# An antibody Fv against a sugar phosphate isomerase/epimerase

The binder covers a patch of helices, loops and neighbouring strands on a sugar phosphate isomerase/epimerase family protein from Lactiplantibacillus. This surface mixes charged, polar and hydrophobic side chains with exposed backbone.

Target: MKIGINTAIYESQVQAGATQLECLKTLVTRFDVSAVEVRGEFFKPETRSAELLATTPIQVTIENQPNANGDLATFESDVAWVKSQKLSLGYTFDSGNWYWIDQQPEPAFAALKSAITVFHLKDIKDQTTVMLGQGATDWHSLLGQLSPEIPVFLEYNIAAADLSGQIDLVKQALS

Starting Fv: VH: QVQLQESGPGLVEPSGTLSLTCAVSGGSISSFNYYTWVRQTPGTGLEWIGEIDGDGNTYYNPSLKSRVTISVDKSKNQFSLKLSSVIAADTAAYYCARNQLPGYRLAYWGQGTLVTVSS VL: DIQMTQSPSSLSASVGDRVSITCRASQNIYLNLNWYQQKPGKAPKLLINAASRLQSGVPSRVSGSGSGTDFTLTISSLQSEDFATYYCQQVSPDSSTFGQGTKVEIK

A model of the two together, with the target as the first chain:
Amino acid sequence: MKIGINTAIYESQVQAGATQLECLKTLVTRFDVSAVEVRGEFFKPETRSAELLATTPIQVTIENQPNANGDLATFESDVAWVKSQKLSLGYTFDSGNWYWIDQQPEPAFAALKSAITVFHLKDIKDQTTVMLGQGATDWHSLLGQLSPEIPVFLEYNIAAADLSGQIDLVKQALS
Amino acid sequence: QVQLQESGPGLVEPSGTLSLTCAVSGGSISSFNYYTWVRQTPGTGLEWIGEIDGDGNTYYNPSLKSRVTISVDKSKNQFSLKLSSVIAADTAAYYCARNQLPGYRLAYWGQGTLVTVSS
Amino acid sequence: DIQMTQSPSSLSASVGDRVSITCRASQNIYLNLNWYQQKPGKAPKLLINAASRLQSGVPSRVSGSGSGTDFTLTISSLQSEDFATYYCQQVSPDSSTFGQGTKVEIK
């Protein structure tokens, strides 16, 4: 079983002057983790992210954020830079985050789909996360295009009574 | 699901040009991936020749750079190798390959094709 | 220009044996090393990336370790399907180098 931790759990240390790099080194050193998600702003030239990626056995991923750092053009630029350095960085596509920056997941998926290594699934209506099928996302089409080895995470609140039905919808779309 | 298939002449005359094409199926050629040529002989093992991305940026093995051209044709979903001025030492099995993200690791390989330089 | 030296060139072993193959880089390559298995007549198969990250479908008896210049591939209890040739590969932004290979043969 792989355990992934988001560096946001160290947000207070980042706000107090510690860098994401220092927080990630603490996580890798002190805990038995196999994967870490980092915020997109981590991969700026000034953050020395290339050094970290070259020196950690932990799989690091970057997710499109629901802010200016996660807009399609910026995210594509970050991915292109990582590729040019041949760094071992995964790309998490969150289908819901695009709506917070007035973008759409479908054209973003078309642009990024060959780079995706992890998929976070949400459905959105009026900037509110809703149950699959109640929002605006064409999630059935997106999941149908996804390579079968890519893990899909349901990244929304699901009442216990609805969980089986939501999982069944995803399984059917993954074929 | 991504599949690669080499094609091209199996015999090339000395001083000629070795020309191979790799057809990609099960996925489109992408600026996020590298499309690689590797060759192999029993005496030398695996040798990285070079690579190209979907935007046409190339990187070549320095020992072969003066003779190698790798190109991509996104409309045919193919990439190609040309090796000029071939000699007997260029006789090898030639593989095309593609990386799998994250990073650079050659997860997808063609079946390989033997190219013999006559004499 | 990074040279990769594998040892041994070949080894003989029996089913159930533990084997180790080493790869040495001419300069620091951090964790930028992959391992491949190749059987006769087949393309190489990726086993490990980033020195120690096992690929999906690769059995847990296969492991990788090391960093910097010295790397090891270990098979803890050989099975019949493990008799093959193994290659390490270093990756840098503009080039790549394979080791010369290690043939693991049945004793």
């Amino acid at each position: 079983m792989k355990i992934g931790i988001n560096t946001a759990i160290y947000e207070s240390q980042v706000q107090a002057g510690a860098t994401q790099l220092e927080c990630l080194k603490t996580l890798v050193t002190r805990f038995d983790v196999s994967a870490v998600e980092v915020r997109g702003e981590f991969f700026k030239p000034e953050t020395r992210s290339a050094e970290l990626l070259a020196t950690t056995p932990i799989q690091v991923t970057i997710e499109n954020q629901p802010n200016a750092n996660g807009d399609l053009a910026t995210f594509e630029s970050d991915v292109a830079w990582v590729k040019s350095q041949k760094l071992s960085l995964g790309y998490t596509f969150d289908s819901g985050n695009w709506y917070w920056i007035d973008q759409q997941p479908e054209p973003a998926f078309a642009a990024l789909k060959s780079a995706i290594t992890v998929f976070h699934l949400k459905d959105i209506k009026d900037q509110t996360t809703v149950m699959l099928g109640q929002g605006a996302t064409d999630w059935h089409s997106l999941l149908g295009q996804l390579s079968p080895e890519i893990p899909v995470f349901l990244e929304y609140n699901i009442a216990a009574a609805d969980l089986s039905g939501q999982i069944d919808l995803v399984k059917q779309a993954l074929s | 699901q991504v599949q690669l298939q080499e094609s091209g002449p199996g015999l090339v005359e000395p001083s000629g040009t070795l020309s191979l094409t790799c057809a990609v199926s099960g996925g489109s050629i992408s600026s996020f991936n590298y499309y690689t040529w590797v060759r192999q002989t029993p005496g030398t093992g695996l040798e990285w020749i070079g690579e190209i991305d979907g935007d046409g940026n190339t990187y070549y093995n320095p020992s072969l750079k003066s003779r190698v051209t790798i190109s991509v044709d996104k409309s045919k979903n193919q990439f190609s190798l040309k090796l000029s001025s071939v000699i007997a030492a260029d006789t090898a099995a030639y593989y095309c390959a593609r990386n799998q993200l994250p990073g650079y690791r050659l997860a997808y390989w063609g079946q390989g094709t033997l190219v013999t330089v006559s004499s | 220009d990074i040279q990769m030296t594998q040892s041994p060139s070949s080894l003989s072993a029996s089913v159930g044996d533990r084997v180790s193959i080493t790869c040495r880089a001419s300069q620091n390559i951090y964790l930028n090393l992959n391992w491949y298995q190749q059987k006769p007549g087949k393309a190489p198969k990726l086993l490990i990336n980033a020195a120690s990250r096992l690929q999906s479908g690769v059995p847990s008896r296969v492991s990788g370790s090391g960093s910097g210049t010295d790397f090891t591939l270990t098979i803890s209890s050989l099975q019949s399907e493990d008799f093959a040739t193994y290659y390490c590969q270093q990756v840098s932004p503009d080039s790549s180098t394979f080791g010369q290979g290690t043939k693991v043969e049945i004793k």

Every structure and outcome here is computed, and none comes from a binding experiment. Residues are numbered sequentially along each chain, not by an antibody scheme. Each mutant is compared with its parent, the best design so far.

## Around the target's central loop

What happens when heavy-chain glycine 103 to serine, in CDR-H3, is paired with light-chain arginine 53 to phenylalanine, in CDR-L2?

Predicted binding is reduced. In the parent, Gly103 shares a backbone hydrogen bond with target Leu87, while Arg53 bonds to target Gln59, Ser88 and the Pro57 backbone. Phenylalanine cannot supply arginine's bonds, but the mutant has no reliable placement, and neither substitution can be singled out.

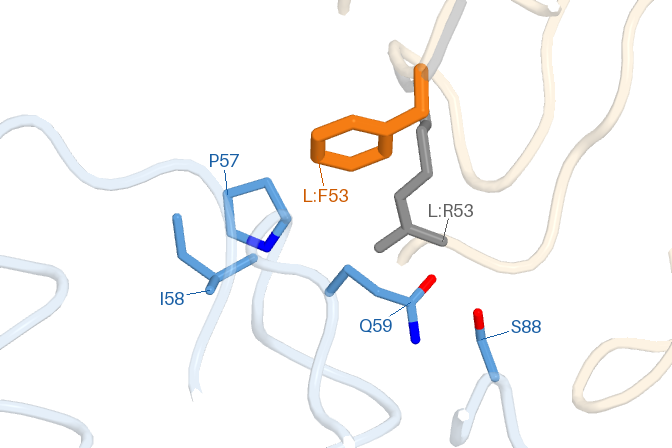
Light-chain arginine 53 to phenylalanine is overlaid on the parent's pose, with the old side chain gray, the new one orange, and target Pro57, Ile58, Gln59 and Ser88 blue. The close-ups each come from a single predicted structure, whose polar contacts are dashed; only those that persist from model to model count as bonds in the text.

How does light-chain proline 93 to leucine, in CDR-L3, fare?

It gives a poorer predicted binder. Pro93 only grazes target Ser84, Gln85 and Lys86, and the mutant's position is uncertain, so contacts explain little. Proline's rigid ring may help shape the loop.

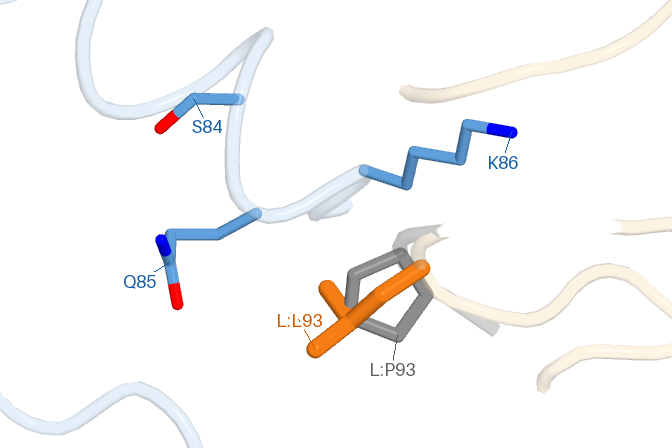
Light-chain proline 93 to leucine is shown beside target Ser84, Gln85 and Lys86.

What follows from heavy-chain tyrosine 34 to glycine, in CDR-H1?

Predicted affinity decreases. Tyr34 lies against target Lys83 and Lys86 and hydrogen-bonds to the Lys83 backbone. No dependable complex emerges with glycine, plausibly because both lysines lose the ring supporting their hydrocarbon stems.

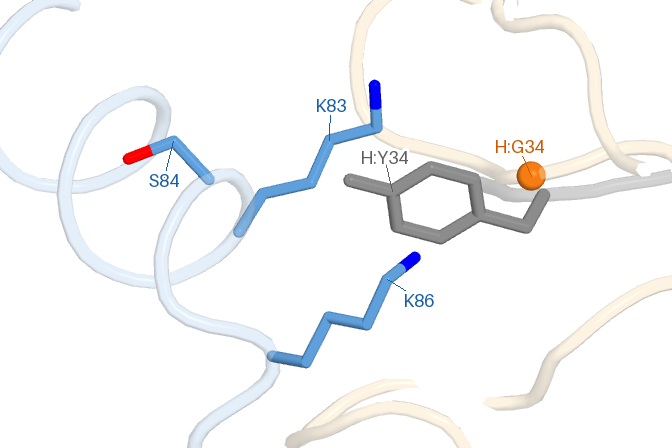
Heavy-chain tyrosine 34 to glycine appears with target Lys83, Ser84 and Lys86.

What if heavy-chain serine 30 to threonine, in CDR-H1, accompanies heavy-chain glycine 103 to serine?

Predicted binding is essentially unchanged. Thr30 rests against target Ser114 without serine's hydrogen bond. Ser103 loses the bond to target Leu87, but heavy-chain Pro102 gains a backbone bond to target Leu89, perhaps compensating. Since Ser103 is tolerated here, phenylalanine becomes the likelier cause of the first mutant's decline.

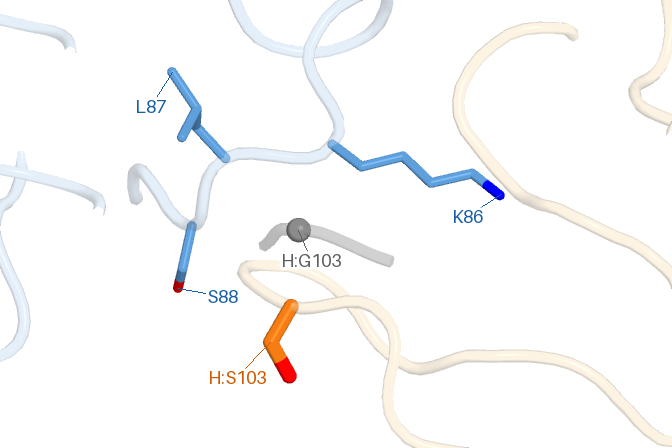
Heavy-chain glycine 103 to serine is drawn with target Lys86, Leu87 and Ser88.

## The flanking helices and strands

What comes of heavy-chain phenylalanine 32 to leucine, in CDR-H1, with light-chain arginine 53 to leucine?

Predicted affinity stays about level. Leu32 gives up the ring's packing against target Val79, Leu112 and Ala115, and Leu53 loses arginine's hydrogen bonds. Light-chain Asn49 gains a bond to target Ser88, but the contacts do not fully explain why these losses cost so little.

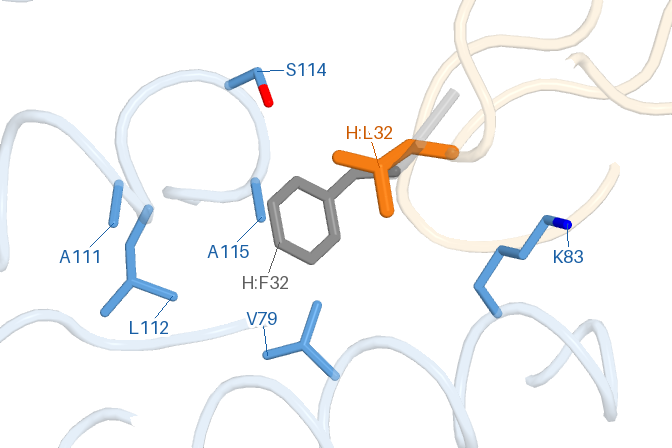
Heavy-chain phenylalanine 32 to leucine is shown near target Val79, Leu112, Ser114 and Ala115.

What does light-chain asparagine 32 to arginine do in CDR-L1?

Predicted binding is improved, and this mutant becomes the parent. Asn32 has no consistent contact, whereas the longer arginine reaches the backbone of target Gln85 with a hydrogen bond. Nearby, light-chain Tyr30 meets target Glu51, light-chain Leu31 forms a backbone bond with target Ala54, and light-chain Asn49 bonds to target Ser88. The added reach seems to settle the light chain against this surface.

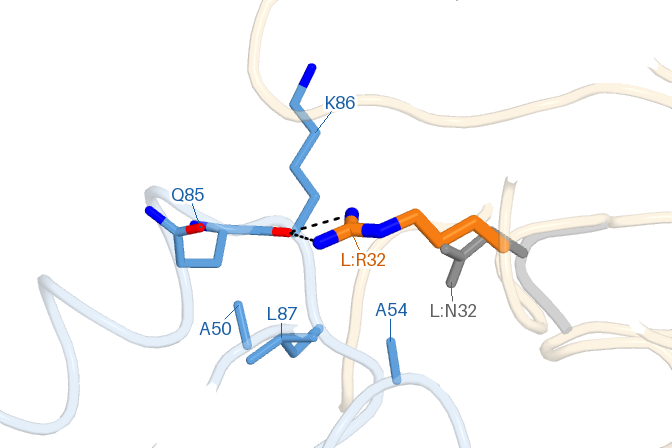
Light-chain asparagine 32 to arginine appears with target Ala54, Gln85, Lys86 and Leu87.

How does this parent respond to heavy-chain proline 102 to methionine, in CDR-H3, plus light-chain arginine 53 to glutamine?

Predicted affinity is lower. Pro102 fits against target Ser88, Leu89 and Thr117, while methionine meets Leu89 and Gly90. Gln53 merely brushes target Pro57 and keeps none of arginine's bonds. A looser CDR-H3, the missing bonds, or both could be responsible.

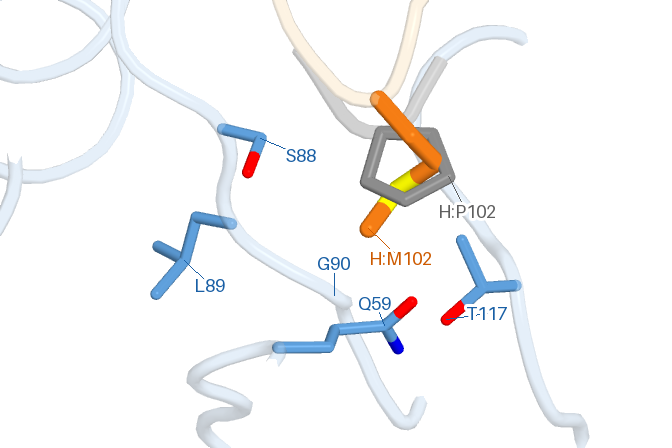
Heavy-chain proline 102 to methionine is drawn among target Gln59, Ser88, Leu89, Gly90 and Thr117.

## Charged residues and their neighbours

What is the effect of heavy-chain serine 31 to glycine, in CDR-H1, with heavy-chain glutamate 51 to tryptophan, in CDR-H2?

The mutant is a far poorer predicted binder, with no trustworthy pose. In the parent, the Ser31 backbone bonds to target Lys83, and heavy-chain Glu51 forms a salt bridge with target Lys86. Replacing that charge with a bulky neutral ring is a likely cause, though glycine's flexibility may contribute.

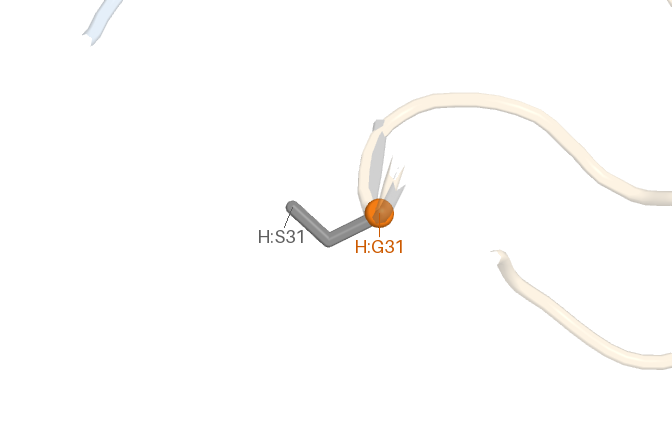
Heavy-chain serine 31 to glycine is overlaid on the parent's pose, with no target residue near enough to draw.

And if heavy-chain glutamate 51 to tryptophan comes instead with light-chain alanine 50 to tryptophan, in CDR-L2?

Predicted affinity again decreases sharply, and the complex cannot be modelled reliably. Light-chain Ala50 makes no steady contact, though tryptophan there could crowd the interface. Both mutants remove the acidic partner of target Lys86, which implicates the salt bridge without isolating it.

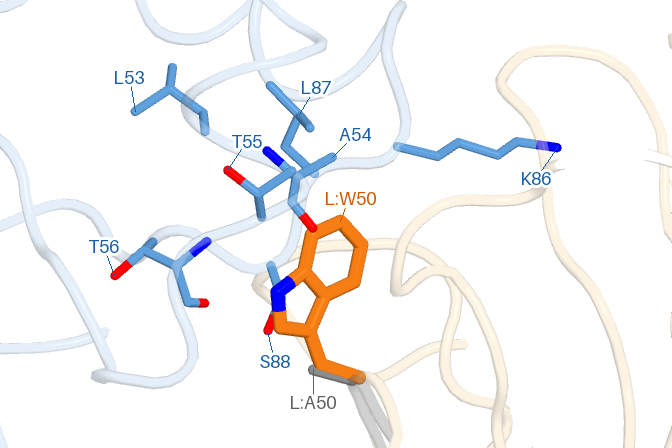
Light-chain alanine 50 to tryptophan is overlaid on the parent's pose near target Ala54, Thr55, Lys86 and Ser88.

Does light-chain tyrosine 30 to arginine, in CDR-L1, alter the prediction?

Predicted binding is about the same. Arginine keeps the packing against target Ala54 and Thr55 and turns the contact with target Glu51 into a salt bridge. Light-chain Asn49 meanwhile loses its bond to target Ser88, possibly offsetting the gain.

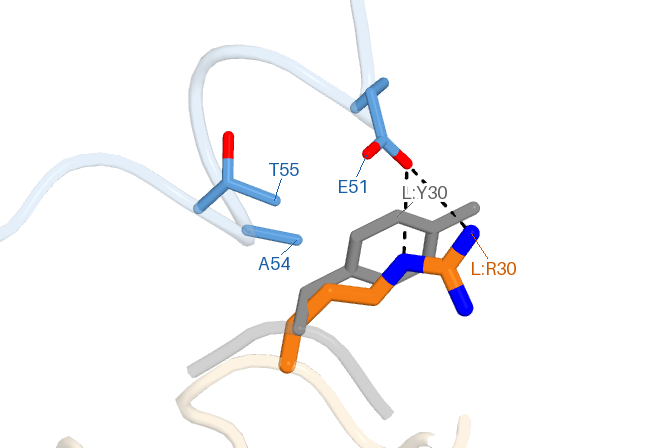
Light-chain tyrosine 30 to arginine is shown with target Glu51, Ala54 and Thr55.

## The surroundings of target Lys86

What results from light-chain arginine 53 to phenylalanine together with light-chain proline 93 to glutamate?

Predicted binding is greatly reduced. In this parent, Pro93 sits against target Gln85 and its backbone bonds to target Lys86, while Arg53 bonds to target Pro57, Gln59 and Ser88. The mutant's placement is unresolved. Both positions figure in earlier declines, so either substitution could contribute.

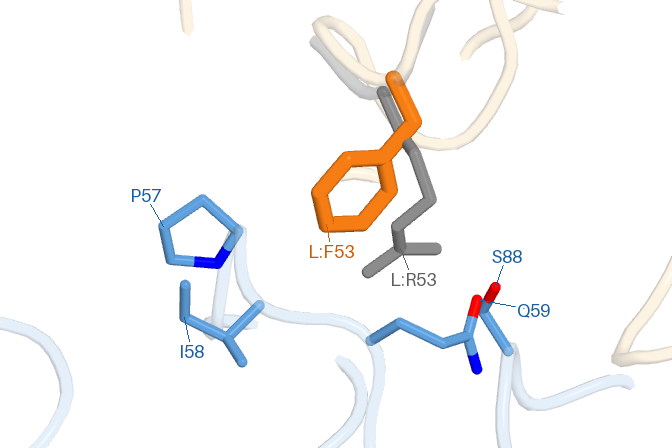
Light-chain arginine 53 to phenylalanine appears beside target Pro57, Ile58, Gln59 and Ser88.

How do heavy-chain tyrosine 104 to aspartate, in CDR-H3, and light-chain valine 91 to threonine, in CDR-L3, fare together?

Predicted affinity is much lower, and no convincing pose emerges. Both original residues press against target Lys86. An acid might seem suited to lysine, but these polar replacements probably strip cover from its nonpolar stem. Their separate effects are unknown.

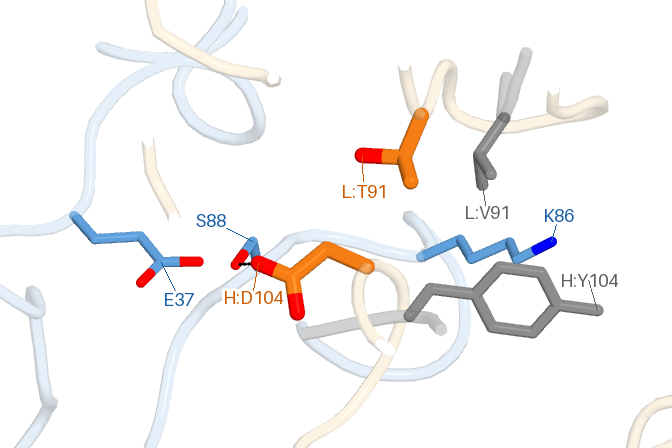
Heavy-chain tyrosine 104 to aspartate and light-chain valine 91 to threonine are drawn with target Glu37, Lys86 and Ser88.

What about heavy-chain tyrosine 34 to glutamine with heavy-chain glycine 103 to threonine?

This is a poorer predicted binder. Gln34 only skims target Lys83, losing tyrosine's hydrogen bond and packing, and light-chain Asn49 loses its bond to target Ser88. Thr103 packs against that serine and heavy-chain Pro102 gains a backbone bond to target Leu89, apparently without making up the difference. The earlier glycine result at heavy-chain position 34 suggests that the missing ring matters.

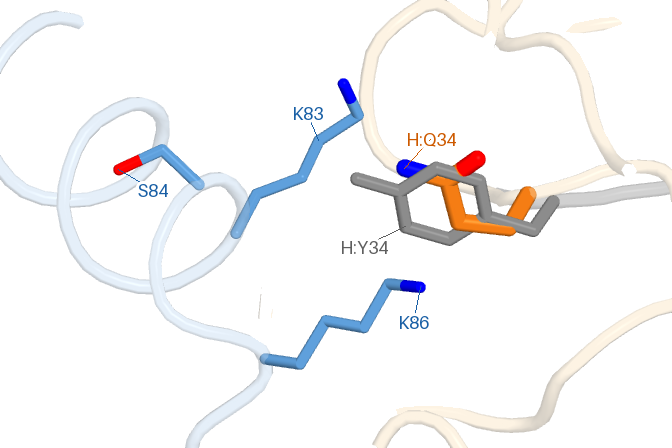
Heavy-chain tyrosine 34 to glutamine is shown with target Lys83, Ser84 and Lys86.

## CDR-H1 and the helices facing it

What happens with heavy-chain phenylalanine 32 to histidine and light-chain valine 91 to isoleucine?

Predicted affinity increases, and both substitutions are carried forward. His32 gives up packing against target Val79 and Leu112, but stays against Ser114 and Ala115 and adds a hydrogen bond to Ser114. Ile91 meets target Lys86 with a larger hydrophobic group, and heavy-chain Asp53 gains packing against target Lys83. Either substitution may supply the benefit.

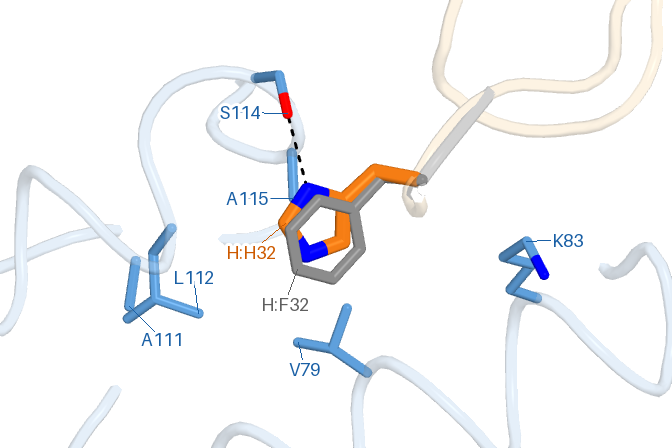
Heavy-chain phenylalanine 32 to histidine appears near target Val79, Leu112, Ser114 and Ala115.

Where does heavy-chain serine 31 to lysine lead?

Predicted binding is effectively unchanged, so serine stays. The backbone bond to target Lys83 gives way to glancing contacts with target Glu76 and Lys83. Lysine forms no salt bridge with the glutamate, which may explain why its charge adds nothing.

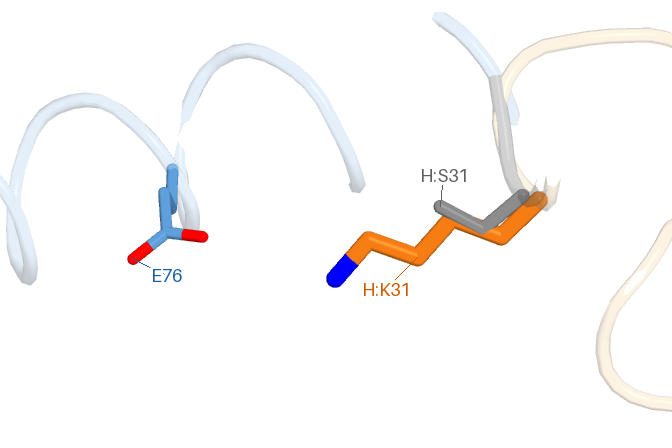
Heavy-chain serine 31 to lysine is drawn with target Glu76.

What does heavy-chain asparagine 33 to tyrosine, in CDR-H1, do alongside heavy-chain tyrosine 59 to asparagine, in CDR-H2?

The pair makes a better predicted binder, which becomes the parent. Asn33 scarcely reaches the target, whereas Tyr33 lies against target Ser114 and hydrogen-bonds to its backbone. Position 59 goes from no steady contact to brushing target Lys86, and light-chain Leu31 gains packing against target Ala54. The contacts suggest a role for Tyr33, but no mutant separates the two substitutions.

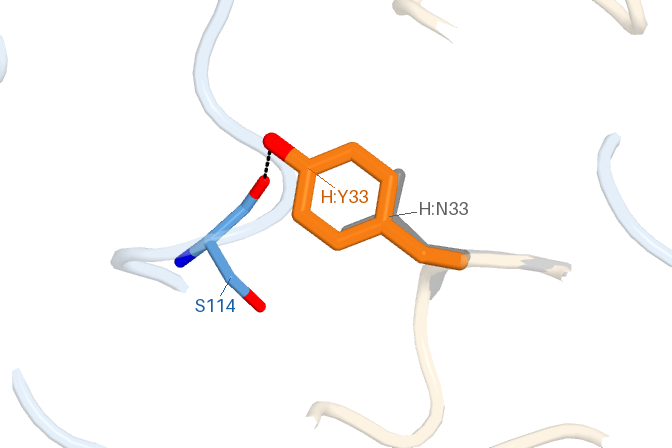
Heavy-chain asparagine 33 to tyrosine is shown beside target Ser114.

How does heavy-chain tyrosine 34 to tryptophan fare with light-chain arginine 53 to asparagine?

Predicted affinity holds roughly steady, and the parent is kept. Tryptophan preserves the packing against target Lys83 and Lys86 and the bond to the Lys83 backbone. Asn53 loses arginine's bonds to target Pro57, Ile58 and Gln59, again suggesting that they are dispensable.

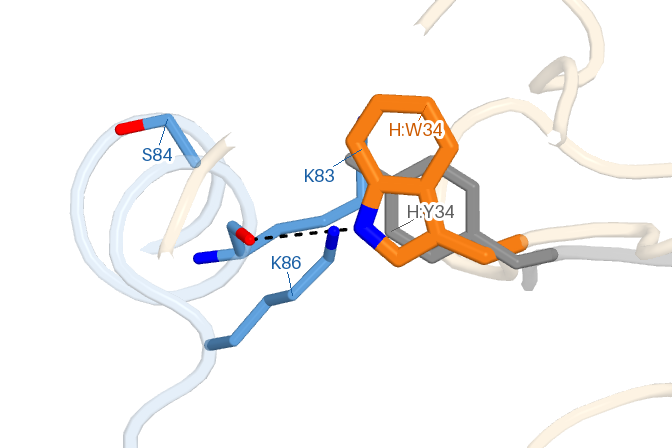
Heavy-chain tyrosine 34 to tryptophan appears with target Lys83, Ser84 and Lys86.

## The whole interface

The best design carries five substitutions, giving light-chain Arg32 and Ile91 and heavy-chain His32, Tyr33 and Asn59. It is a far better predicted binder than the starting Fv, although its interface is modelled with only moderate confidence.

Final Fv: VH: QVQLQESGPGLVEPSGTLSLTCAVSGGSISSHYYYTWVRQTPGTGLEWIGEIDGDGNTNYNPSLKSRVTISVDKSKNQFSLKLSSVIAADTAAYYCARNQLPGYRLAYWGQGTLVTVSS VL: DIQMTQSPSSLSASVGDRVSITCRASQNIYLRLNWYQQKPGKAPKLLINAASRLQSGVPSRVSGSGSGTDFTLTISSLQSEDFATYYCQQISPDSSTFGQGTKVEIK

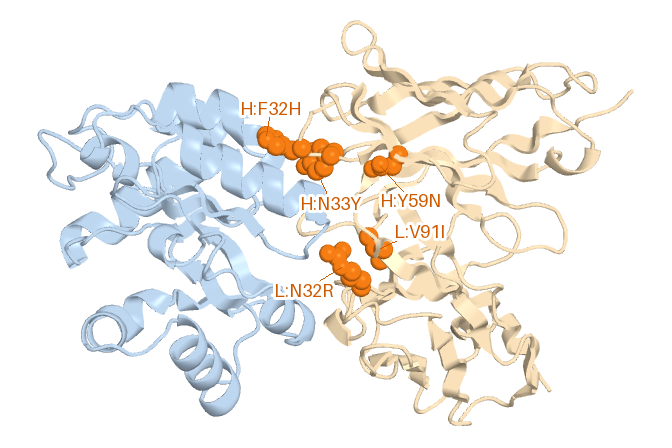
The final complex shows the target in pale blue and the binder in pale orange, with side chains that differ from the start as orange spheres.

The predictions favor a binder that complements both the charge and the hydrocarbon stems of target Lys83 and Lys86. That means acids at heavy-chain 51 and 53, aromatic rings at heavy-chain 34 and 104, a branched hydrophobic residue at light-chain 91 and proline at light-chain 93. They also favor hydrogen bonds around this core, from light-chain Arg32 to the target Gln85 backbone and from heavy-chain His32 and Tyr33 to target Ser114, though those two rings each arrive with a second substitution.

Light-chain 53 accepts leucine or asparagine in the pairings tried, while mutants with phenylalanine or glutamine there have lower predicted affinity. The predictions disfavor removing the ring at heavy-chain 34 or replacing light-chain Pro93. On the evidence of paired substitutions, they also disfavor methionine at heavy-chain 102, tryptophan at heavy-chain 51, and small polar residues in place of those that pack against target Lys86.